The nanobody covers a largely nonpolar surface on a bacterial toxin, made up of an exposed β-strand, the loop leading into it and the helix at the C-terminus. Everything said here about binding, from contacts to outcomes, comes from computed structures rather than measurements.

Target sequence: MEFEFDDAKSAANKIKHGISFDEAQAIWEDSAYLEIPAKTIDEPRNMIIGLIGNKHWSAVITYRDDRIRLISVRRSRIEEIELYESI

Starting nanobody: QWQLVESGGGLVQAGGSLRLSCTASGFSLSKFIMGWYRQTAGNEREWVALIFPIDTPMYADSVKGRFTISRDNAKNTVYLQMNSLKPEDTAVYYCTAGTRNHMRPGGGHYWGQGTPVTVSS

Predicted starting complex, target first:
């Protein structure tokens, strides 16, 4: 699995949400991660919900060829955790 | 074998309504994320609606307020009620069943064969 992202956005995400896009790649190590569609504007976007340790994180992504582009990452909202746990 | 069979498509005039049905055989849909996608000629399939095992629905912006997804676990069937139909809703509609990470574009664990819907002006 290959990732890509804007370094400046990753640094801003760390300041705002407490996680860099490098650190957020650990979401994909959760074998139970949930992928759902997100709003499509110019290209399809998906949301990935998963655990790092005991905390739920939600990442907005898009696919670029075979790479995953990270757009934003934050702690999961309660309704997102409910979806994750419902499976 | 596991199958999803759609029905209920057809020709309808703009402003009209249709109800699509999708019946699962070979598995219980109660544990899956069920969904509807649609495809027009020459385009990729686009997400329309999803429904989770806890009956929480999700909708694409283009159909919010007009379409309703629901599920009847006893009949092993998922529905898409389509109201206030527009010509741009014309497409082949596909039922899907997926688990945690199979609902991405072009994905889905199981797909039906599709049911065509034509909305005339």
């Amino acid at each position: 699995m290959e990732f890509e992202f804007d370094d400046a956005k990753s640094a801003a995400n760390k300041i705002k949400h407490g996680i860099s896009f490098d650190e957020a790649q650990a979401i994909w190590e959760d074998s139970a991660y949930l992928e759902i569609p997100a709003k499509t504007i110019d290209e399809p976007r998906n949301m990935i919900i998963g655990l790092i340790g005991n905390k739920h994180w939600s990442a907005v992504i898009t696919y670029r060829d075979d790479r995953i582009r990270l757009i934003s990452v934050r702690r999961s909202r309660i309704e997102e955790i409910e979806l994750y746990e419902s499976i | 074998q596991w199958q999803l069979v759609e029905s209920g498509g057809g020709l309808v005039q703009a402003g009209g309504s249709l109800r699509l049905s999708c019946t699962a055989s070979g598995f219980s849909l109660s544990k899956f994320i069920m969904g509807w996608y649609r495809q027009t000629a020459g385009n990729e399939r686009e997400w329309v609606a999803l429904i989770f095992p806890i009956d929480t629905p999700m909708y694409a912006d283009s159909v919010k307020g007009r379409f309703t997804i629901s599920r009847d676990n006893a009949k092993n069937t998922v529905y898409l009620q389509m109201n206030s139909l527009k010509p741009e809703d014309t497409a082949v509609y596909y039922c899907t069943a997926g688990t945690r990470n199979h609902m991405r574009p072009g994905g889905g664990h199981y797909w039906g064969q599709g049911t065509p819907v034509t909305v005339s002006s």

Numbering is sequential along each chain and follows no antibody scheme. At the start, the binder's CDR2 lies across target strand residues L34, I36 and P37 and the C-terminal L83, S86 and I87. Its CDR3 runs beside target A32 to E35 and reaches Y84 and I87.

## Step 1: R104→K

The CDR3 swap R104→K leaves predicted binding about the same, so the starting design remains the running best. Arginine forms a salt bridge with target E35, whereas lysine only grazes E35 and Y63, and binder P105 settles against Y63. The salt bridge appears dispensable.

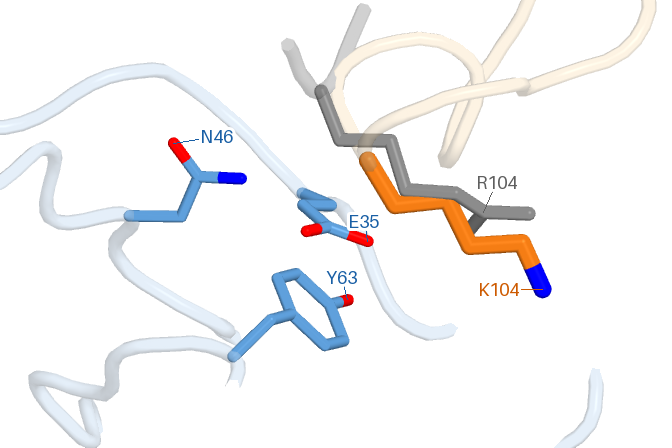
R104→K, with the old side chain in gray, the new one in orange and target E35, N46 and Y63 in blue. Only one of the repeated predictions is pictured each time, with dashes for its possible hydrogen bonds; the text goes by what most predictions agree on, which may be fewer bonds.

## Step 2: P105→Q

P105→Q, also in CDR3, is computed to be unfavorable and is dropped. Proline only brushes target N46, while glutamine lies against P37 and P44 and makes hydrogen bonds with A38, R45 and N46. These added contacts do not explain the loss, but proline's restraint on the loop may matter more.

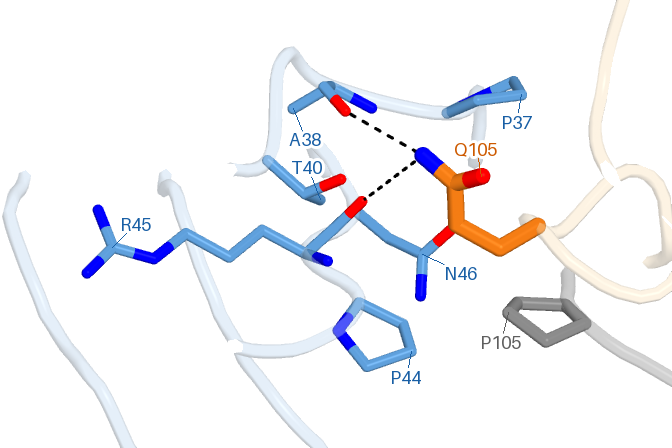
P105→Q among target P37, A38, P44, R45 and N46.

## Step 3: F52→N

In CDR2, F52→N is predicted to diminish binding sharply and is discarded. Phenylalanine bridges target L34 and I36 on the strand and L83 and I87 at the C-terminus. With asparagine, the binder cannot be placed reliably. A small polar amide is probably a poor match for this hydrophobic patch.

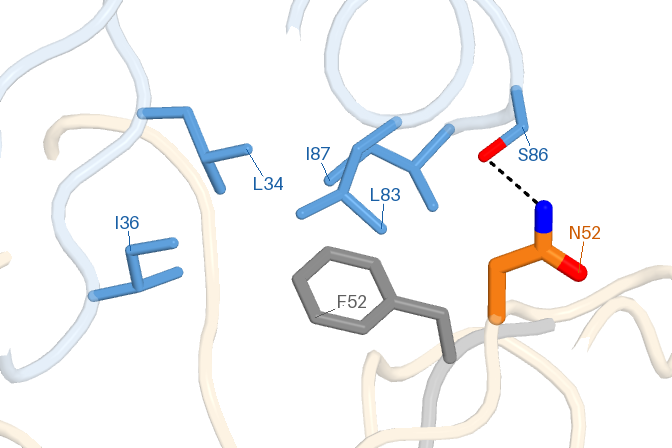
F52→N with target L34, I36, L83 and I87.

## Step 4: M103→F

The CDR3 swap M103→F gives a better predicted binder, which becomes the running best. Methionine skims target E35 and P37, and phenylalanine touches E35 and N46 just as lightly. Binder P105 gains a contact with target Y63, but that also happens without benefit in step 1, so the contacts leave the gain unexplained.

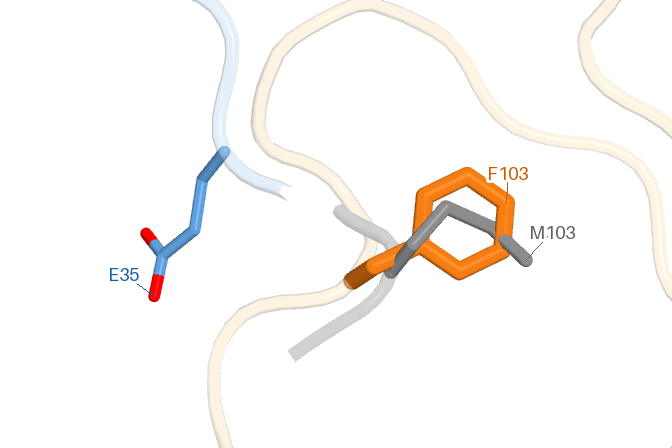
M103→F beside target E35.

## Step 5: F52→L

F52→L is expected to hurt greatly, and phenylalanine stays. Leucine holds on to target L83 but loses L34 and I36, while binder N101 gains a hydrogen bond to the backbone of target S31. Hydrophobicity alone seems insufficient without the ring's reach from helix to strand.

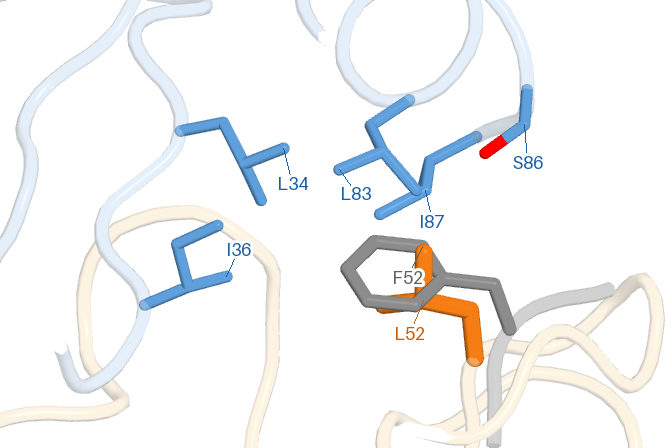
F52→L amid target L34, I36, L83 and I87.

## Step 6: R100→L

In CDR3, R100→L is computed to be strongly unfavorable and is not kept. Arginine hydrogen-bonds to the backbone of target A32 and Y84, rests against A32, L34 and I87, and pairs its own backbone with that of E35. The leucine design has no dependable pose, plausibly because this side chain cannot donate hydrogen bonds.

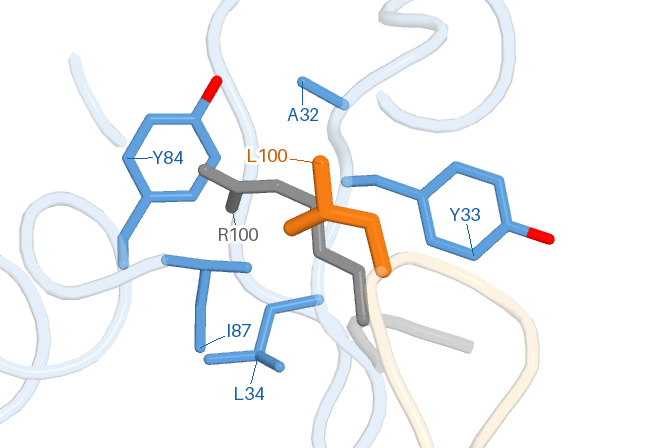
R100→L with target A32, L34, Y84 and I87.

## Step 7: R104→P

With R104→P, the design is a poorer predicted binder and is set aside. In the running best, arginine lightly touches target Y33, E35, N46 and Y63, while proline grazes only E35. Binder M58 gains target P37, but binder P105 leaves Y63. Since lysine was tolerated, proline's backbone constraint may be the problem.

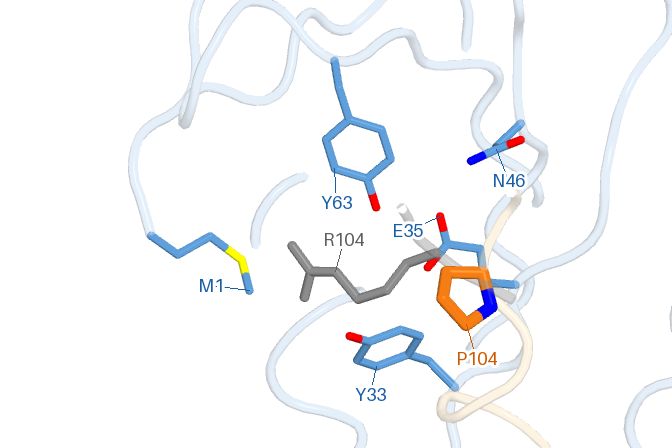
R104→P near target Y33, E35, N46 and Y63.

## Step 8: F52→I

F52→I makes a far poorer predicted binder, leaving the running best unchanged. Like leucine, isoleucine retains target L83 and gives up L34 and I36. A branched aliphatic chain apparently cannot replace the broad aromatic face.

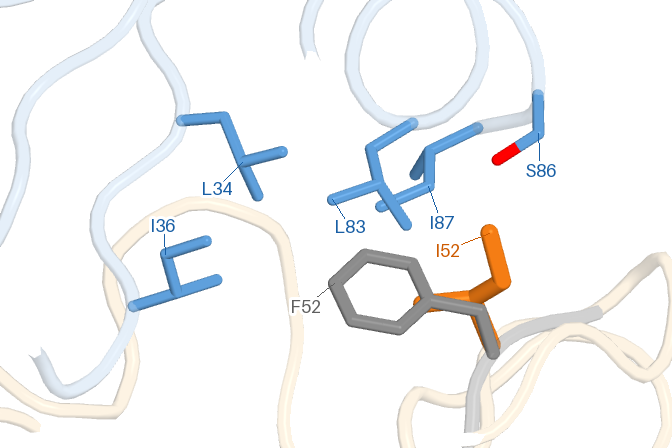
F52→I alongside target L34, I36, L83 and I87.

## Step 9: R100→T

The swap R100→T is predicted to diminish binding severely and is dropped. Threonine still meets target L34 and I87, and binder P105 gains target N46, but the hydrogen bonds to A32, Y84 and E35 vanish. This suggests that nonpolar contact is only part of arginine's contribution.

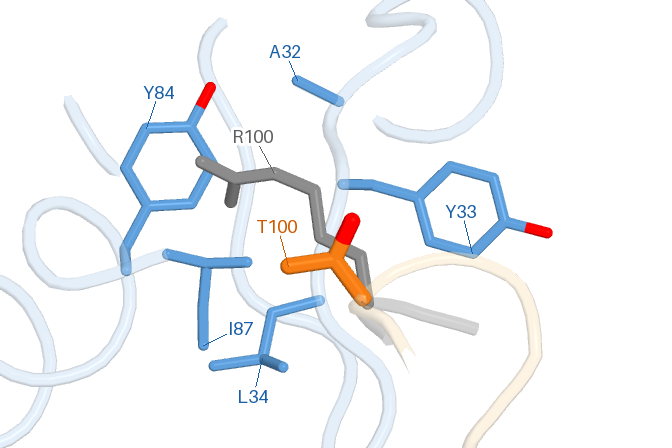
R100→T among target A32, L34, Y84 and I87.

## Step 10: P53→K

P53→K, in CDR2, is expected to hurt, so proline stays. In the running best, proline just brushes target S86, and lysine makes similarly faint contact with S86 and I87. The contacts explain little, though the loop may lose useful rigidity.

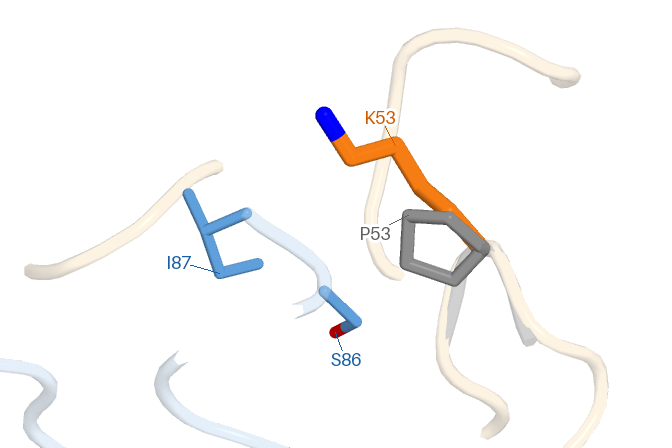
P53→K beside target S86 and I87.

## Step 11: R100→D

Reversing the charge with R100→D is computed to be unfavorable, and the swap is discarded. Aspartate loses arginine's hydrogen bonds and finds no stable contact, and binder P105 leaves target Y63. However, binder N101 takes over target L34, I87 and the backbone pairing with E35. That shift may explain why the loss is milder than with leucine or threonine.

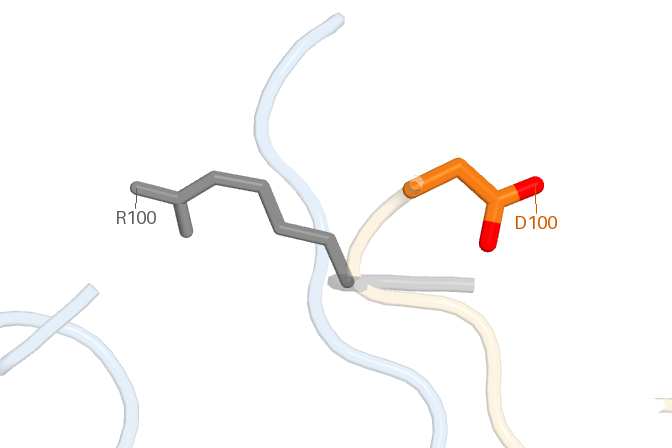
R100→D, with the old binder laid onto the new pose and no target residue close enough to draw.

## Step 12: F52→V

F52→V is predicted to diminish binding and is not kept. Valine touches target L83 and I87 but misses L34 and I36. Elsewhere, binder L50 reaches target I36, binder E44 meets target P44, and binder N101 hydrogen-bonds to the backbone of target Y33, while binder P105 loses target Y63. These adjustments may partly offset the missing ring.

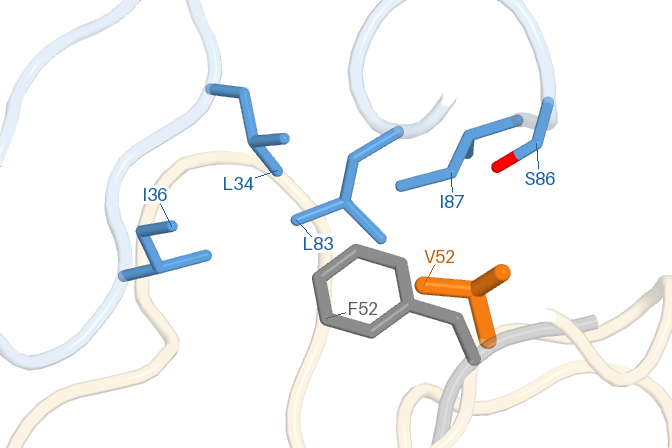
F52→V with target L34, I36, L83 and I87.

## Step 13: P53→A

P53→A yields a poorer predicted binder and is set aside. The faint contact with target S86 disappears, and binder R100 loses target L34. With both a long and a short replacement falling behind, proline's likely role is to shape CDR2.

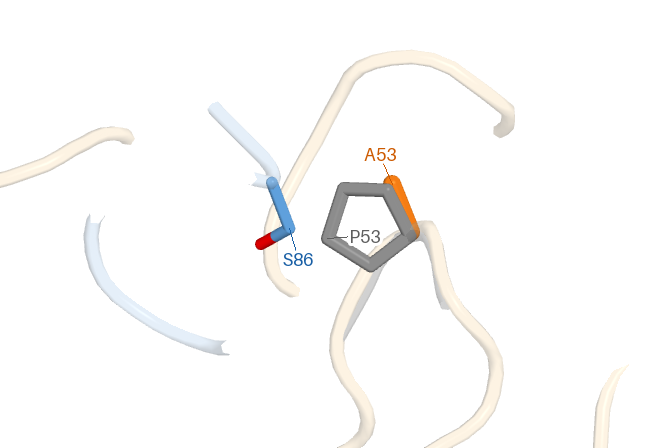
P53→A next to target S86.

## Step 14: I54→N

The CDR2 swap I54→N is computed to be about neutral, and the running best keeps isoleucine. Both side chains rest against target S86. That small polar residue at the edge of the patch seems to accept either kind of neighbor.

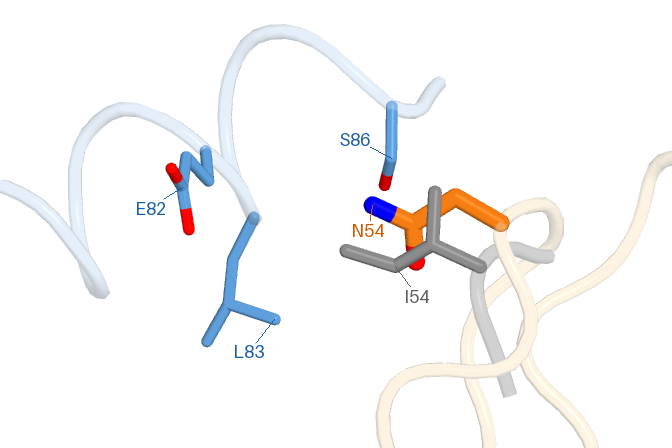
I54→N near target E82, L83 and S86.

## Step 15: F52→T

F52→T is expected to hurt and is dropped. Of the ring's contacts, threonine keeps only target L83. Binder L50 reaches target I36, and binder R104 hydrogen-bonds to target Y63 as P105 leaves it. As with valine, L50's cover of I36 may make the loss smaller than with leucine or isoleucine.

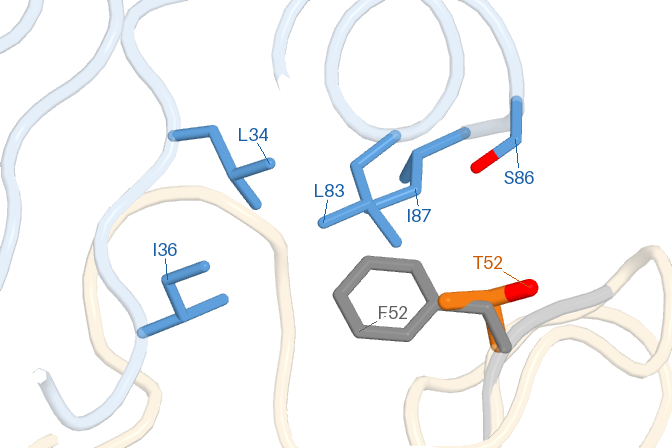
F52→T amid target L34, I36, L83 and I87.

## Step 16: N101→G

In CDR3, N101→G is predicted to diminish binding, so asparagine stays. Its packing against target Y33 gives way to a hydrogen bond between the two backbones. Losing the side chain and loosening the loop probably cost more than that bond returns.

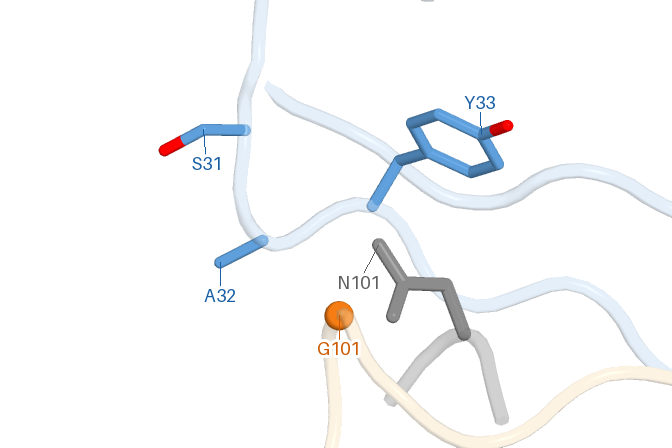
N101→G with target S31, A32 and Y33, the old binder laid onto the new pose.

## Step 17: M58→K

M58→K, in CDR2, is expected neither to help nor to hurt and is not carried forward. Lysine lies against target I36 as methionine does, although binder R100 loses target L34. The hydrocarbon stem of lysine presumably stands in for methionine.

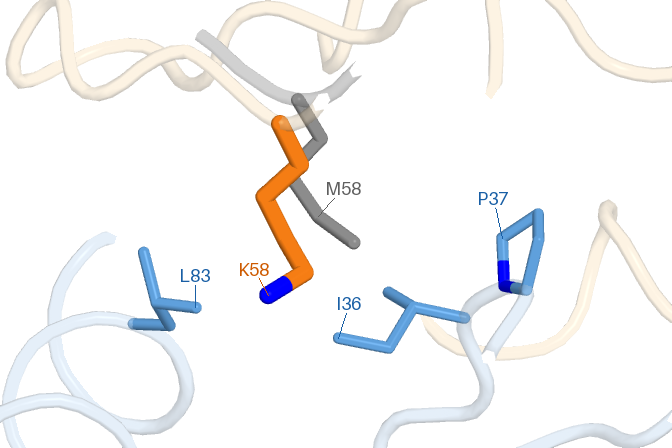
M58→K beside target I36, P37 and L83.

## Step 18: R100→I

R100→I gives a far poorer predicted binder and is discarded. Where arginine ties together the backbones of target A32 and Y84, isoleucine leaves the binder without a reliable placement. This again suggests a need for a long hydrogen-bond donor.

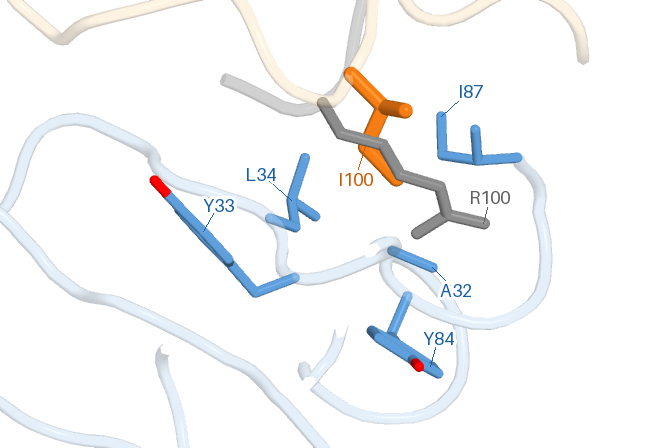
R100→I with target A32, L34, Y84 and I87.

## Step 19: M58→L

M58→L is predicted to boost binding and joins the running best. Leucine keeps methionine's contact with target I36 and adds L83. Its branched tip seems to link strand and helix, which neither methionine nor lysine does.

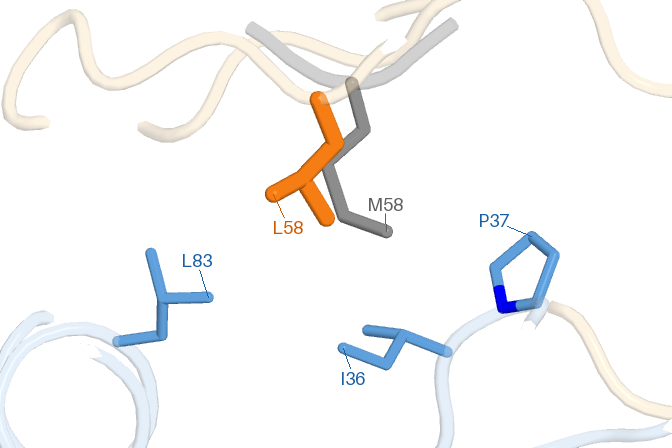
M58→L beside target I36, P37 and L83.

## The resulting design

The overall best design carries M103→F and M58→L. It is a far better predicted binder than the start, and its interface is modelled with moderate confidence.

Final nanobody: QWQLVESGGGLVQAGGSLRLSCTASGFSLSKFIMGWYRQTAGNEREWVALIFPIDTPLYADSVKGRFTISRDNAKNTVYLQMNSLKPEDTAVYYCTAGTRNHFRPGGGHYWGQGTPVTVSS

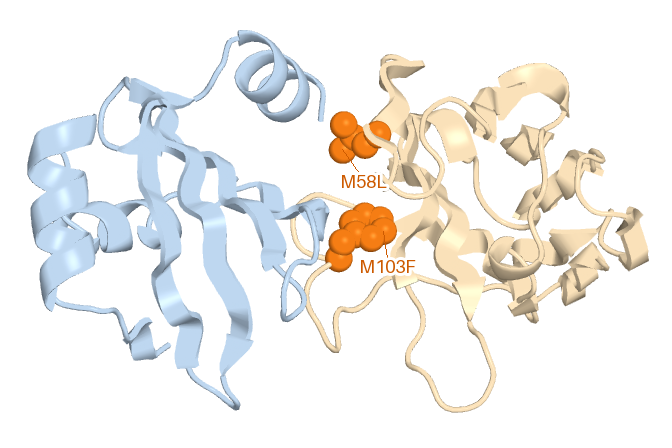
The whole final complex, with the target in pale blue, the binder in pale orange and the changed side chains L58 and F103 as orange spheres.

## What this target wants from a binder

The predictions favor two anchors on the binder. One is the aromatic F52, spanning target L34, I36, L83 and I87. The other is R100, whose long side chain donates hydrogen bonds to the target backbone while its main chain pairs with E35. Every replacement tried at either position is computed to be unfavorable, often strongly.

Around these anchors, the predictions favor leucine at binder position 58, touching target I36 and L83, and phenylalanine at 103, for reasons the contacts do not reveal. In the final model, binder W47 and L50 also cover target P37, and binder D61 forms a salt bridge with target K39. Binder position 54 tolerates asparagine, and 104 tolerates lysine in the starting design.

The predictions argue against smaller aliphatic or polar side chains at binder position 52, shorter or acidic ones at 100, and swaps likely to alter loop shape: removing proline at 53 or 105, adding it at 104, or placing glycine at 101.